Side-chain choices in a minibinder against the beta-lactams repressor

The target is the beta-lactams repressor, a bacterial DNA-binding protein that controls genes for resistance to beta-lactam antibiotics.

Target sequence: MKISKLPEAELKVMRYICEANKVLTSRELVAAMEEKYEWNESTTFTVLKRLERREFLSTEKIGKLTHYNILVKEKKYLRFETKEFLKNIHKNSISSLMSALHGEDDEVDEDKLSELEEYFKNLK

The site lies in the C-terminal part of this sequence, where helices and loops present a mix of hydrophobic and charged side chains. The binder has 64 residues and forms two helices joined by a loop.

Starting binder sequence: SMSTASAISATSSFLLAIYALAAKRVAEDEDDDPEEDQEFLDELADAAAGAVRQMKDFVYAKRQ

Computed backbone of the complex, before any changes:
């Protein structure tokens, strides 16, 4: 299963569904998003369709109502976000931080850096 | 305004803290898939090791 970062609107809906801890219908979701965020019905359906397309939700029609099942649980998404944060920190944040530093005569303990790298490597 | 050594020390402490918190959360959450939990911790350790290697490469390049 491939997880991608959610835009803010999609994340709002997923948080609500995960916190509800039950299968929700389209009617319930439209009412909830109108109450909580003042979204019109069209906006809510657009976001739900995007979540289904991303495979965060699946749909099932029971009677006349569409029911939404969670495919990506909150814990799984949070773990994805943590991994993406660490990947981006060493690509973007370390580079930006080092670029902002103008000191030329720093004494860095290279042996300690090597020990730290081995520490993380040996955790597996 | 921060020196290179101070920035590296802060980043190193941050990486250790993130891994320790993640490992603590995994240990406290007993109701899930232990294989998924271990894969998650392994991926975090790999990412942290990569970040440390980048810091080592930066230091080496700066001294050339």
């Amino acid at each position: 299963m491939k997880i991608s970062k959610l835009p803010e609107a999609e994340l709002k809906v997923m948080r609500y569904i995960c916190e509800a801890n039950k299968v929700l219908t389209s009617r319930e979701l439209v009412a909830a998003m109108e109450e909580k965020y003042e979204w019109n019905e069209s906006t809510t359906f657009t976001v739900l369709k995007r979540l289904e397309r991303r495979e965060f939700l699946s749909t099932e029609k029971i009677g006349k109502l569409t029911h939404y099942n969670i495919l990506v649980k909150e814990k799984k998404y949070l773990r994805f976000e943590t991994k993406e944060f660490l990947k981006n920190i060493h690509k973007n944040s370390i580079s930006s931080l080092m670029s902002a530093l103008h000191g030329e005569d720093d004494e860095v303990d290279e042996d300690k850096l090597s020990e730290l790298e081995e520490y993380f490597k040996n955790l597996k | 305004s921060m020196s290179t050594a101070s920035a590296i020390s802060a980043t190193s402490s941050f990486l250790l803290a993130i891994y320790a918190l993640a490992a603590k959360r995994v240990a406290e959450d007993e109701d899930d898939d232990p294989e998924e939990d271990q894969e998650f911790l392994d991926e975090l350790a790999d990412a942290a090791a990569g970040a440390v290697r980048q810091m080592k490469d930066f230091v080496y390049a700066k001294r050339q």

No experiment stands behind the structures or binding outcomes described here; all are computed predictions. Each mutant is made from, and compared with, the best design so far, called the working design. Edits always refer to binder residues.

The first mutant is A49I+V52A+F58L, all in the second helix. V52 rests against target L113, L116, E117 and F120, F58 lies on target M98, and A49 only grazes target E117, F120 and K121. The binder carrying these edits is predicted to underperform the working design and is set aside. Its placement on the target is uncertain. Shrinking two hydrophobic contact residues is a plausible cause, though the three edits cannot be separated.

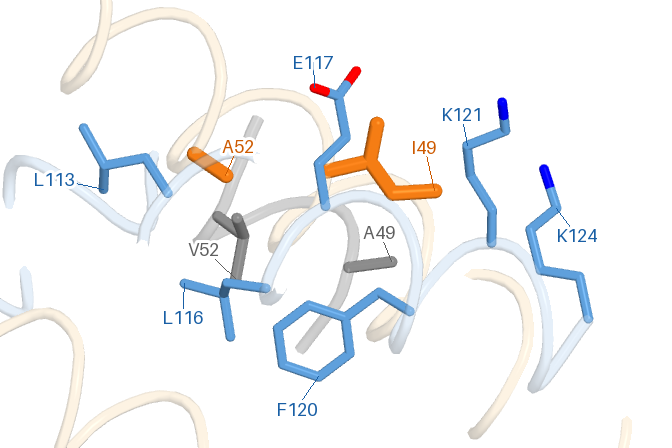
V52A and A49I are shown with old side chains in gray, new ones in orange, and target residues including L113, E117 and F120 in blue. In every panel, a dashed line is a polar contact in that particular model; the text follows the consensus of the predictions, so the two can differ.

M55L+K62R changes two residues near the end of the second helix. M55 contacts target I94, and K62 brushes the target loop at G103 and D106. Predicted affinity worsens, and neither edit is kept. No reliable bound structure emerges, so it is unclear which of these conservative changes does the harm.

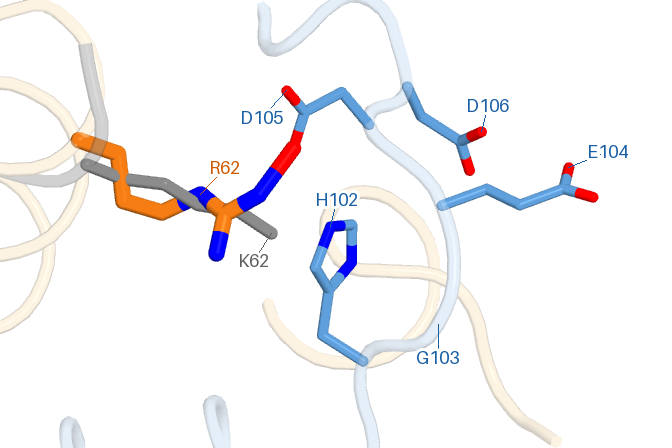
K62R is shown beside the target loop from H102 to D106.

R53K replaces a second-helix arginine that forms a salt bridge with target E117 and sits near the like charge of target K121. Under this edit, computed affinity goes down, so R53 stays. The lysine's contacts cannot be assigned. Since the charge is unchanged, the reach or broad hydrogen-bonding group of arginine probably matters.

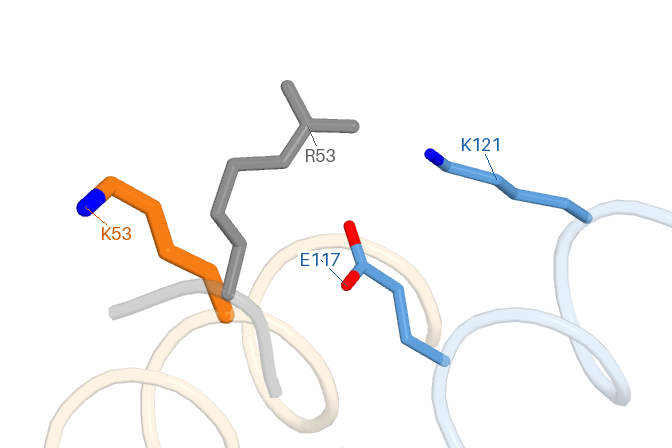
R53K is overlaid on the working design's pose, with target E117 and K121.

In L16P+D37L, the first-helix L16 starts out against target L116, Y119 and F120, while the second-helix D37 pairs with target K75 and R79. Once these edits are made, the binder is expected to grip more loosely than the working design, and both are dropped. The model gives no dependable complex. Proline may disrupt the helix, and leucine cannot form the aspartate's salt bridges, so either could be responsible.

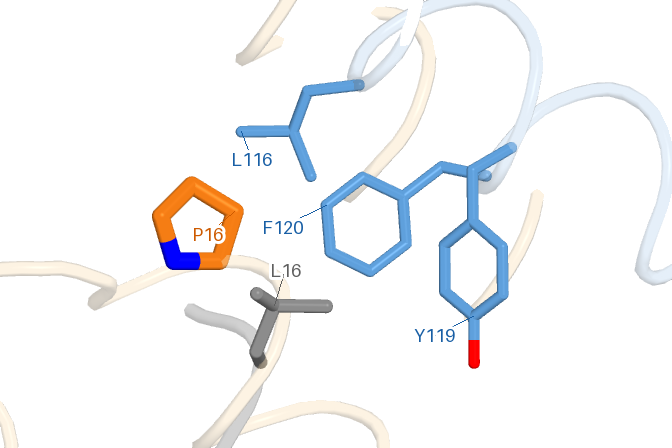
L16P is overlaid on the working design's pose, with target L116, Y119 and F120.

Y19L+F58W alters an aromatic residue in each helix. Y19 lies against target F120 and L123, and F58 against target M98. The prediction is a worse binder, and the working design stands. With the new contacts unresolved, one can only suggest that leucine covers less surface than tyrosine, or that tryptophan is too bulky for its place.

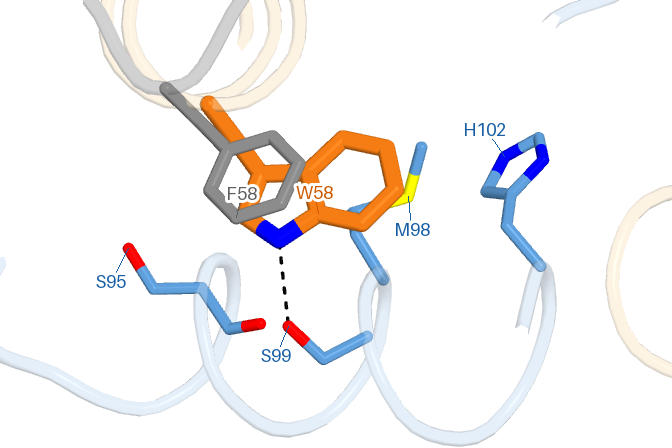
F58W is shown with target S95, M98, S99 and H102.

V59L lengthens a second-helix side chain that touches target V108 and E110. This mutant is predicted to bind less well than the working design, so valine is retained. How it would sit on the target is unclear. Both residues are hydrophobic, which suggests that the position favors valine's compact shape.

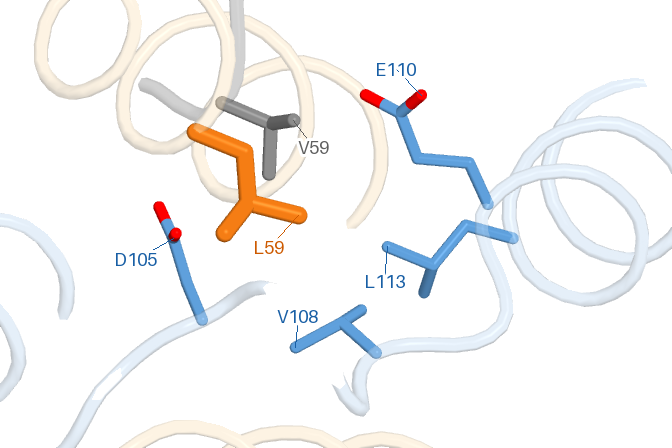
V59L is shown with target D105, V108, E110 and L113.

L16F+D46W+R63F introduces three aromatic rings. L16 contacts target L116, Y119 and F120, while in the second helix D46 and R63 form salt bridges with target K124 and E110, respectively. Modelled affinity worsens, and the edits are discarded. There is no trustworthy pose to inspect, but the removal of two charge pairs or crowding at position 16 could account for the result.

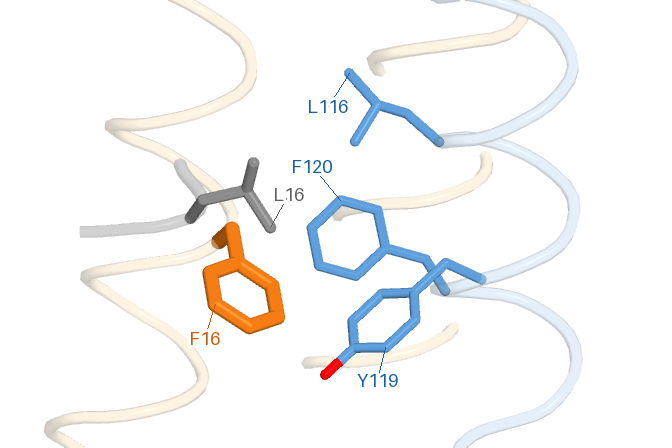
L16F is shown with target L116, Y119 and F120.

R25E reverses a charge late in the first helix, where the arginine has no lasting contact with the target. Under R25E, predicted affinity goes up, and this mutant becomes the working design. E25 only grazes target K75, but binder D32 gains a salt bridge with target R79. The likely reason is electrostatic: a negative charge suits this basic patch better than a positive one, even without close contact.

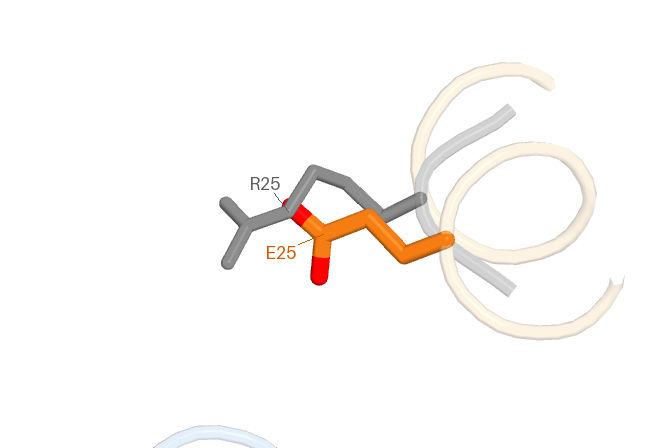
R25E is shown with no target residue near enough to be drawn.

A45M+A51L enlarges two alanines in the second helix. In the working design, A45 touches target L123 and A51 touches target I89. With both edits made, the binder is expected to hold the target far more loosely, and neither is carried forward. Its bound position is not established. One of the larger side chains may fit poorly where a methyl group allows close approach.

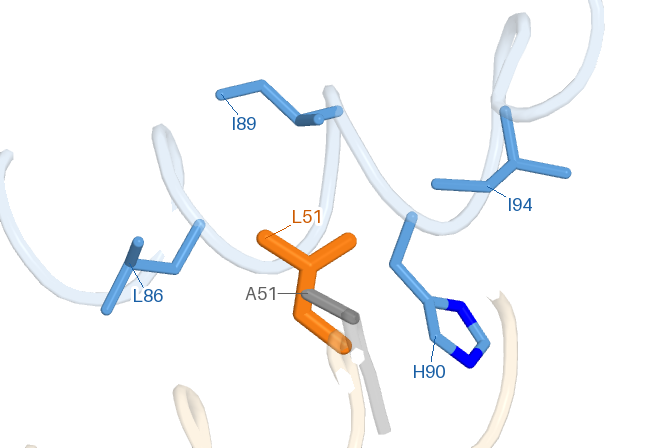
A51L is shown with target L86, I89, H90 and I94.

A47Y+A51I+K56F also lies in the second helix. A47 contacts target L86 and K87, and A51 contacts target I89. K56 lies along target L113 and S114, with a hydrogen bond to S114 and a salt bridge to E117. The result is a better binder by prediction, and all three edits enter the working design.

Y47 and I51 keep the alanines' partners and both reach target H90, while F56 rests on target E110 and L113. Elsewhere, binder D29 gains a salt bridge with target R79, and binder Q54 gains contact with target S93 and a hydrogen bond to the I94 backbone. Binder T4 and A5 lose backbone hydrogen bonds to target D106, and binder D32 loses its bridge to target K75. Broader packing seems to outweigh the lost polar contacts, although no single edit can be credited. Nor does the comparison with A45M+A51L prove that isoleucine beats leucine at position 51, because the accompanying edits differ.

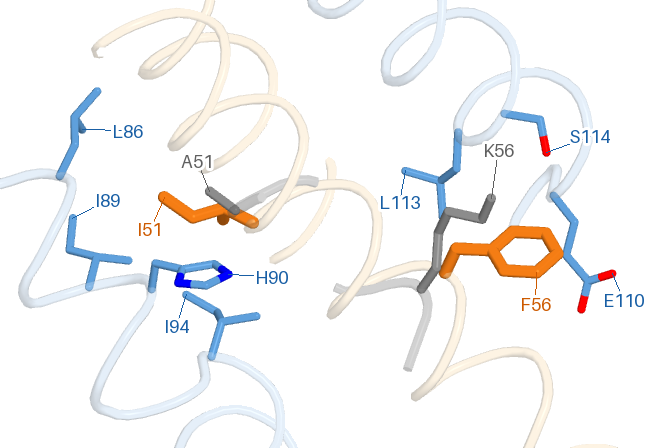
K56F and A51I are shown with target residues including I89, H90, E110 and L113.

T4H+F40Y changes one residue in each helix. T4 has no persistent target partner, and F40 lies against target R79 and K83. The binder carrying this pair is predicted to outperform the working design and takes its place. H4 nestles against target M98 and L101 and hydrogen bonds to the M98 backbone, while Y40 keeps the phenylalanine's partners. Binder M55 loses contact with target M98, and binder R63 loses a hydrogen bond to the backbone of target V108. The histidine's new contacts offer a plausible explanation, but the tyrosine may contribute too.

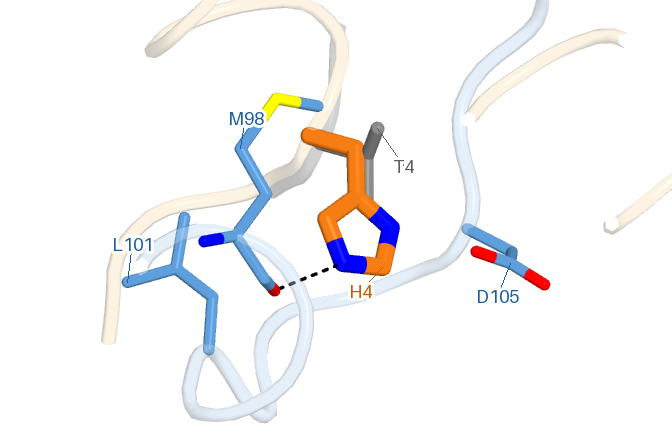
T4H is shown with target M98, L101 and D105.

Q38L replaces a glutamine early in the second helix that has only glancing contact with target L123. Computed affinity worsens greatly, so Q38 stays. The leucine finds no steady partner, while binder I18 gains contact with target L86. These contacts do not explain so large a loss.

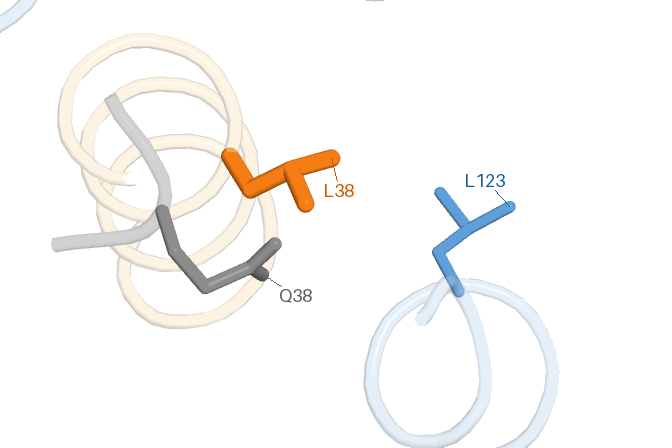
Q38L is shown with target L123.

L44R puts a positive charge in the second helix, where leucine sits among target T82, K83 and L86. Under this edit, predicted affinity falls steeply, and the mutant is rejected. It cannot be placed on the target with confidence. Arginine probably spoils a hydrophobic contact while bringing a like charge close to target R79 and K83.

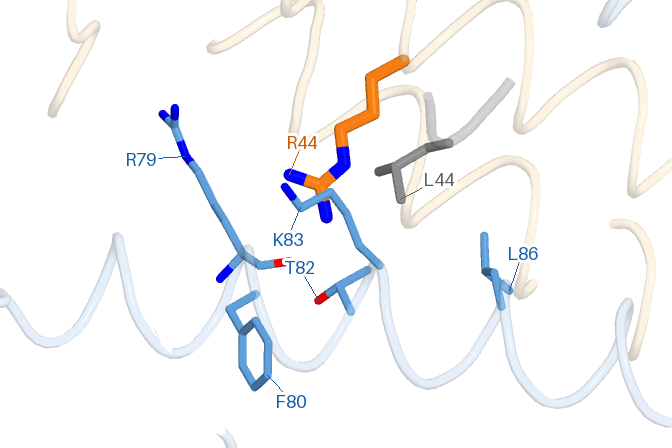
L44R is overlaid on the working design's pose, with target residues including T82, K83 and L86.

Y40D exchanges the ring lying against target R79 and K83 for a short acid. Once it is made, the binder is expected to grip far more loosely than the working design, so Y40 remains. No dependable arrangement of the complex is found. Although aspartate complements the charge of those residues, a broad ring along their long side chains appears to be worth more.

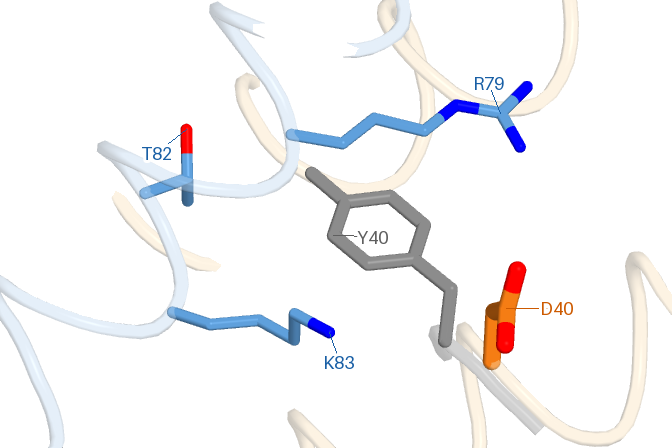
Y40D is overlaid on the working design's pose, with target R79, T82 and K83.

L16V shortens the first-helix residue that meets target L116, Y119 and F120. The prediction is essentially no change in binding, and the working design keeps leucine. V16 only brushes target L116 and F120. Close packing here therefore seems dispensable, and the earlier losses with proline and phenylalanine may reflect helix disruption, excess bulk or their companion edits.

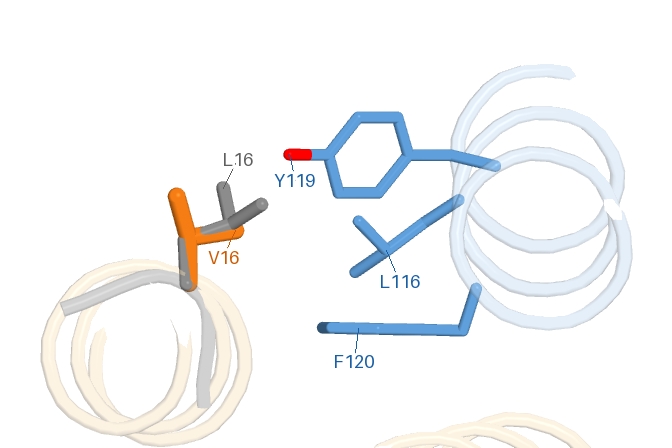
L16V is shown with target L116, Y119 and F120.

L44D places a negative charge where leucine contacts target T82, K83 and L86. This mutant is predicted to underperform the working design by a wide margin and is not kept. Its contacts cannot be determined. Because both charges fare badly at position 44, the loss of hydrophobic packing is a better common explanation than charge repulsion.

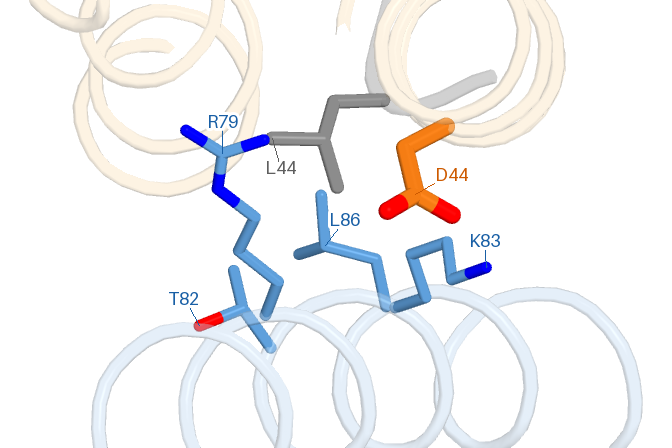
L44D is overlaid on the working design's pose, with target R79, T82, K83 and L86.

D42G+F58L trims two second-helix residues. D42 touches target K124, and F58 now spans target S95, M98 and S99. Modelled affinity worsens sharply, and both edits are dropped. G42 scarcely reaches K124, L58 retains only M98, and binder M55 trades target I94 for M98. Reduced coverage at position 58 and a helix loosened by glycine could each contribute.

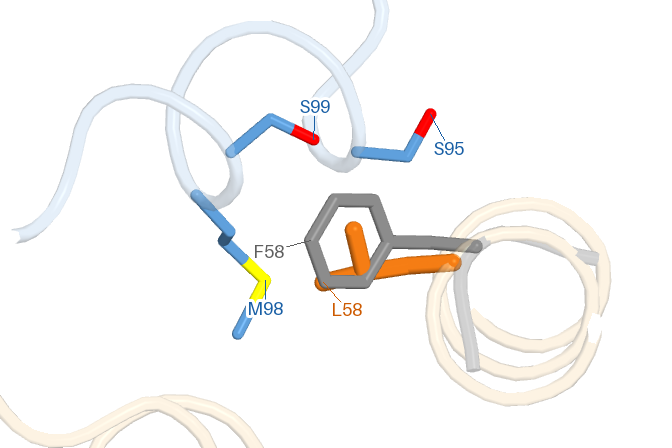
F58L is shown with target S95, M98 and S99.

A5H+F58D changes the first-helix A5, which touches target D106, and the same ring over target S95, M98 and S99. Under these edits, computed affinity goes far down, and the working design is unchanged. H5 has no stable target contact, and D58 merely grazes S95. Binder H4 and Q54 lose their hydrogen bonds to the backbones of target M98 and I94, and binder Y47 loses target H90. New contacts from binder I18 to target F85 and L86, and from binder M55 to target M98, apparently do not compensate. The spread of changes suggests a shifted interface, which either edit might cause.

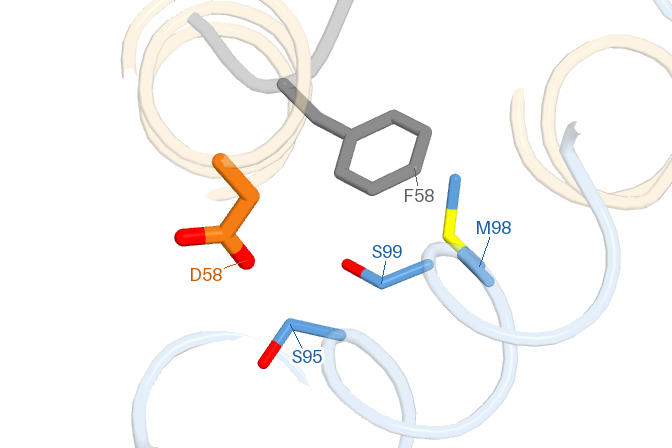
F58D is shown with target S95, M98 and S99.

The best design overall carries T4H+R25E+F40Y+A47Y+A51I+K56F. It is predicted to bind far better than the starting design, and its interface is modelled with confidence.

Final binder sequence: SMSHASAISATSSFLLAIYALAAKEVAEDEDDDPEEDQEYLDELADYAAGIVRQMFDFVYAKRQ

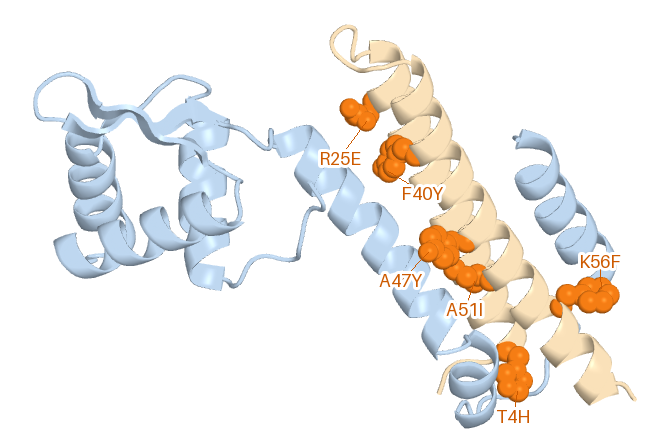
The whole final complex is shown with the target in pale blue, the binder in pale orange, and side chains that differ from the start as orange spheres.

Against this target, the predictions favor a closely fitted hydrophobic face. In the binder's first helix, I8 meets target M98, V108 and L113, while L15, L16 and Y19 gather around target F120, with valine also tolerated at 16. In the second helix, single edits support leucine at 44, an aromatic ring at 40 and compact valine at 59. Combined edits give less direct support to Y47 and I51 near target H90, F56 near target L113, and H4 at target M98. They also argue for keeping A45, V52, M55 and especially F58, since every mutant that replaces it ranks lower.

Around that face, the predictions favor complementary charge. Binder E25, D29 and D37 face the basic patch of target K75 and R79, binder E43 and D46 pair with target K83 and K124, and binder R53 and R63 pair with target E117 and E110. The changes to avoid are a charge of either sign at 44, aspartate at 40, leucine at 38 or 59, lysine at 53 and, more tentatively, proline or glycine within the helices.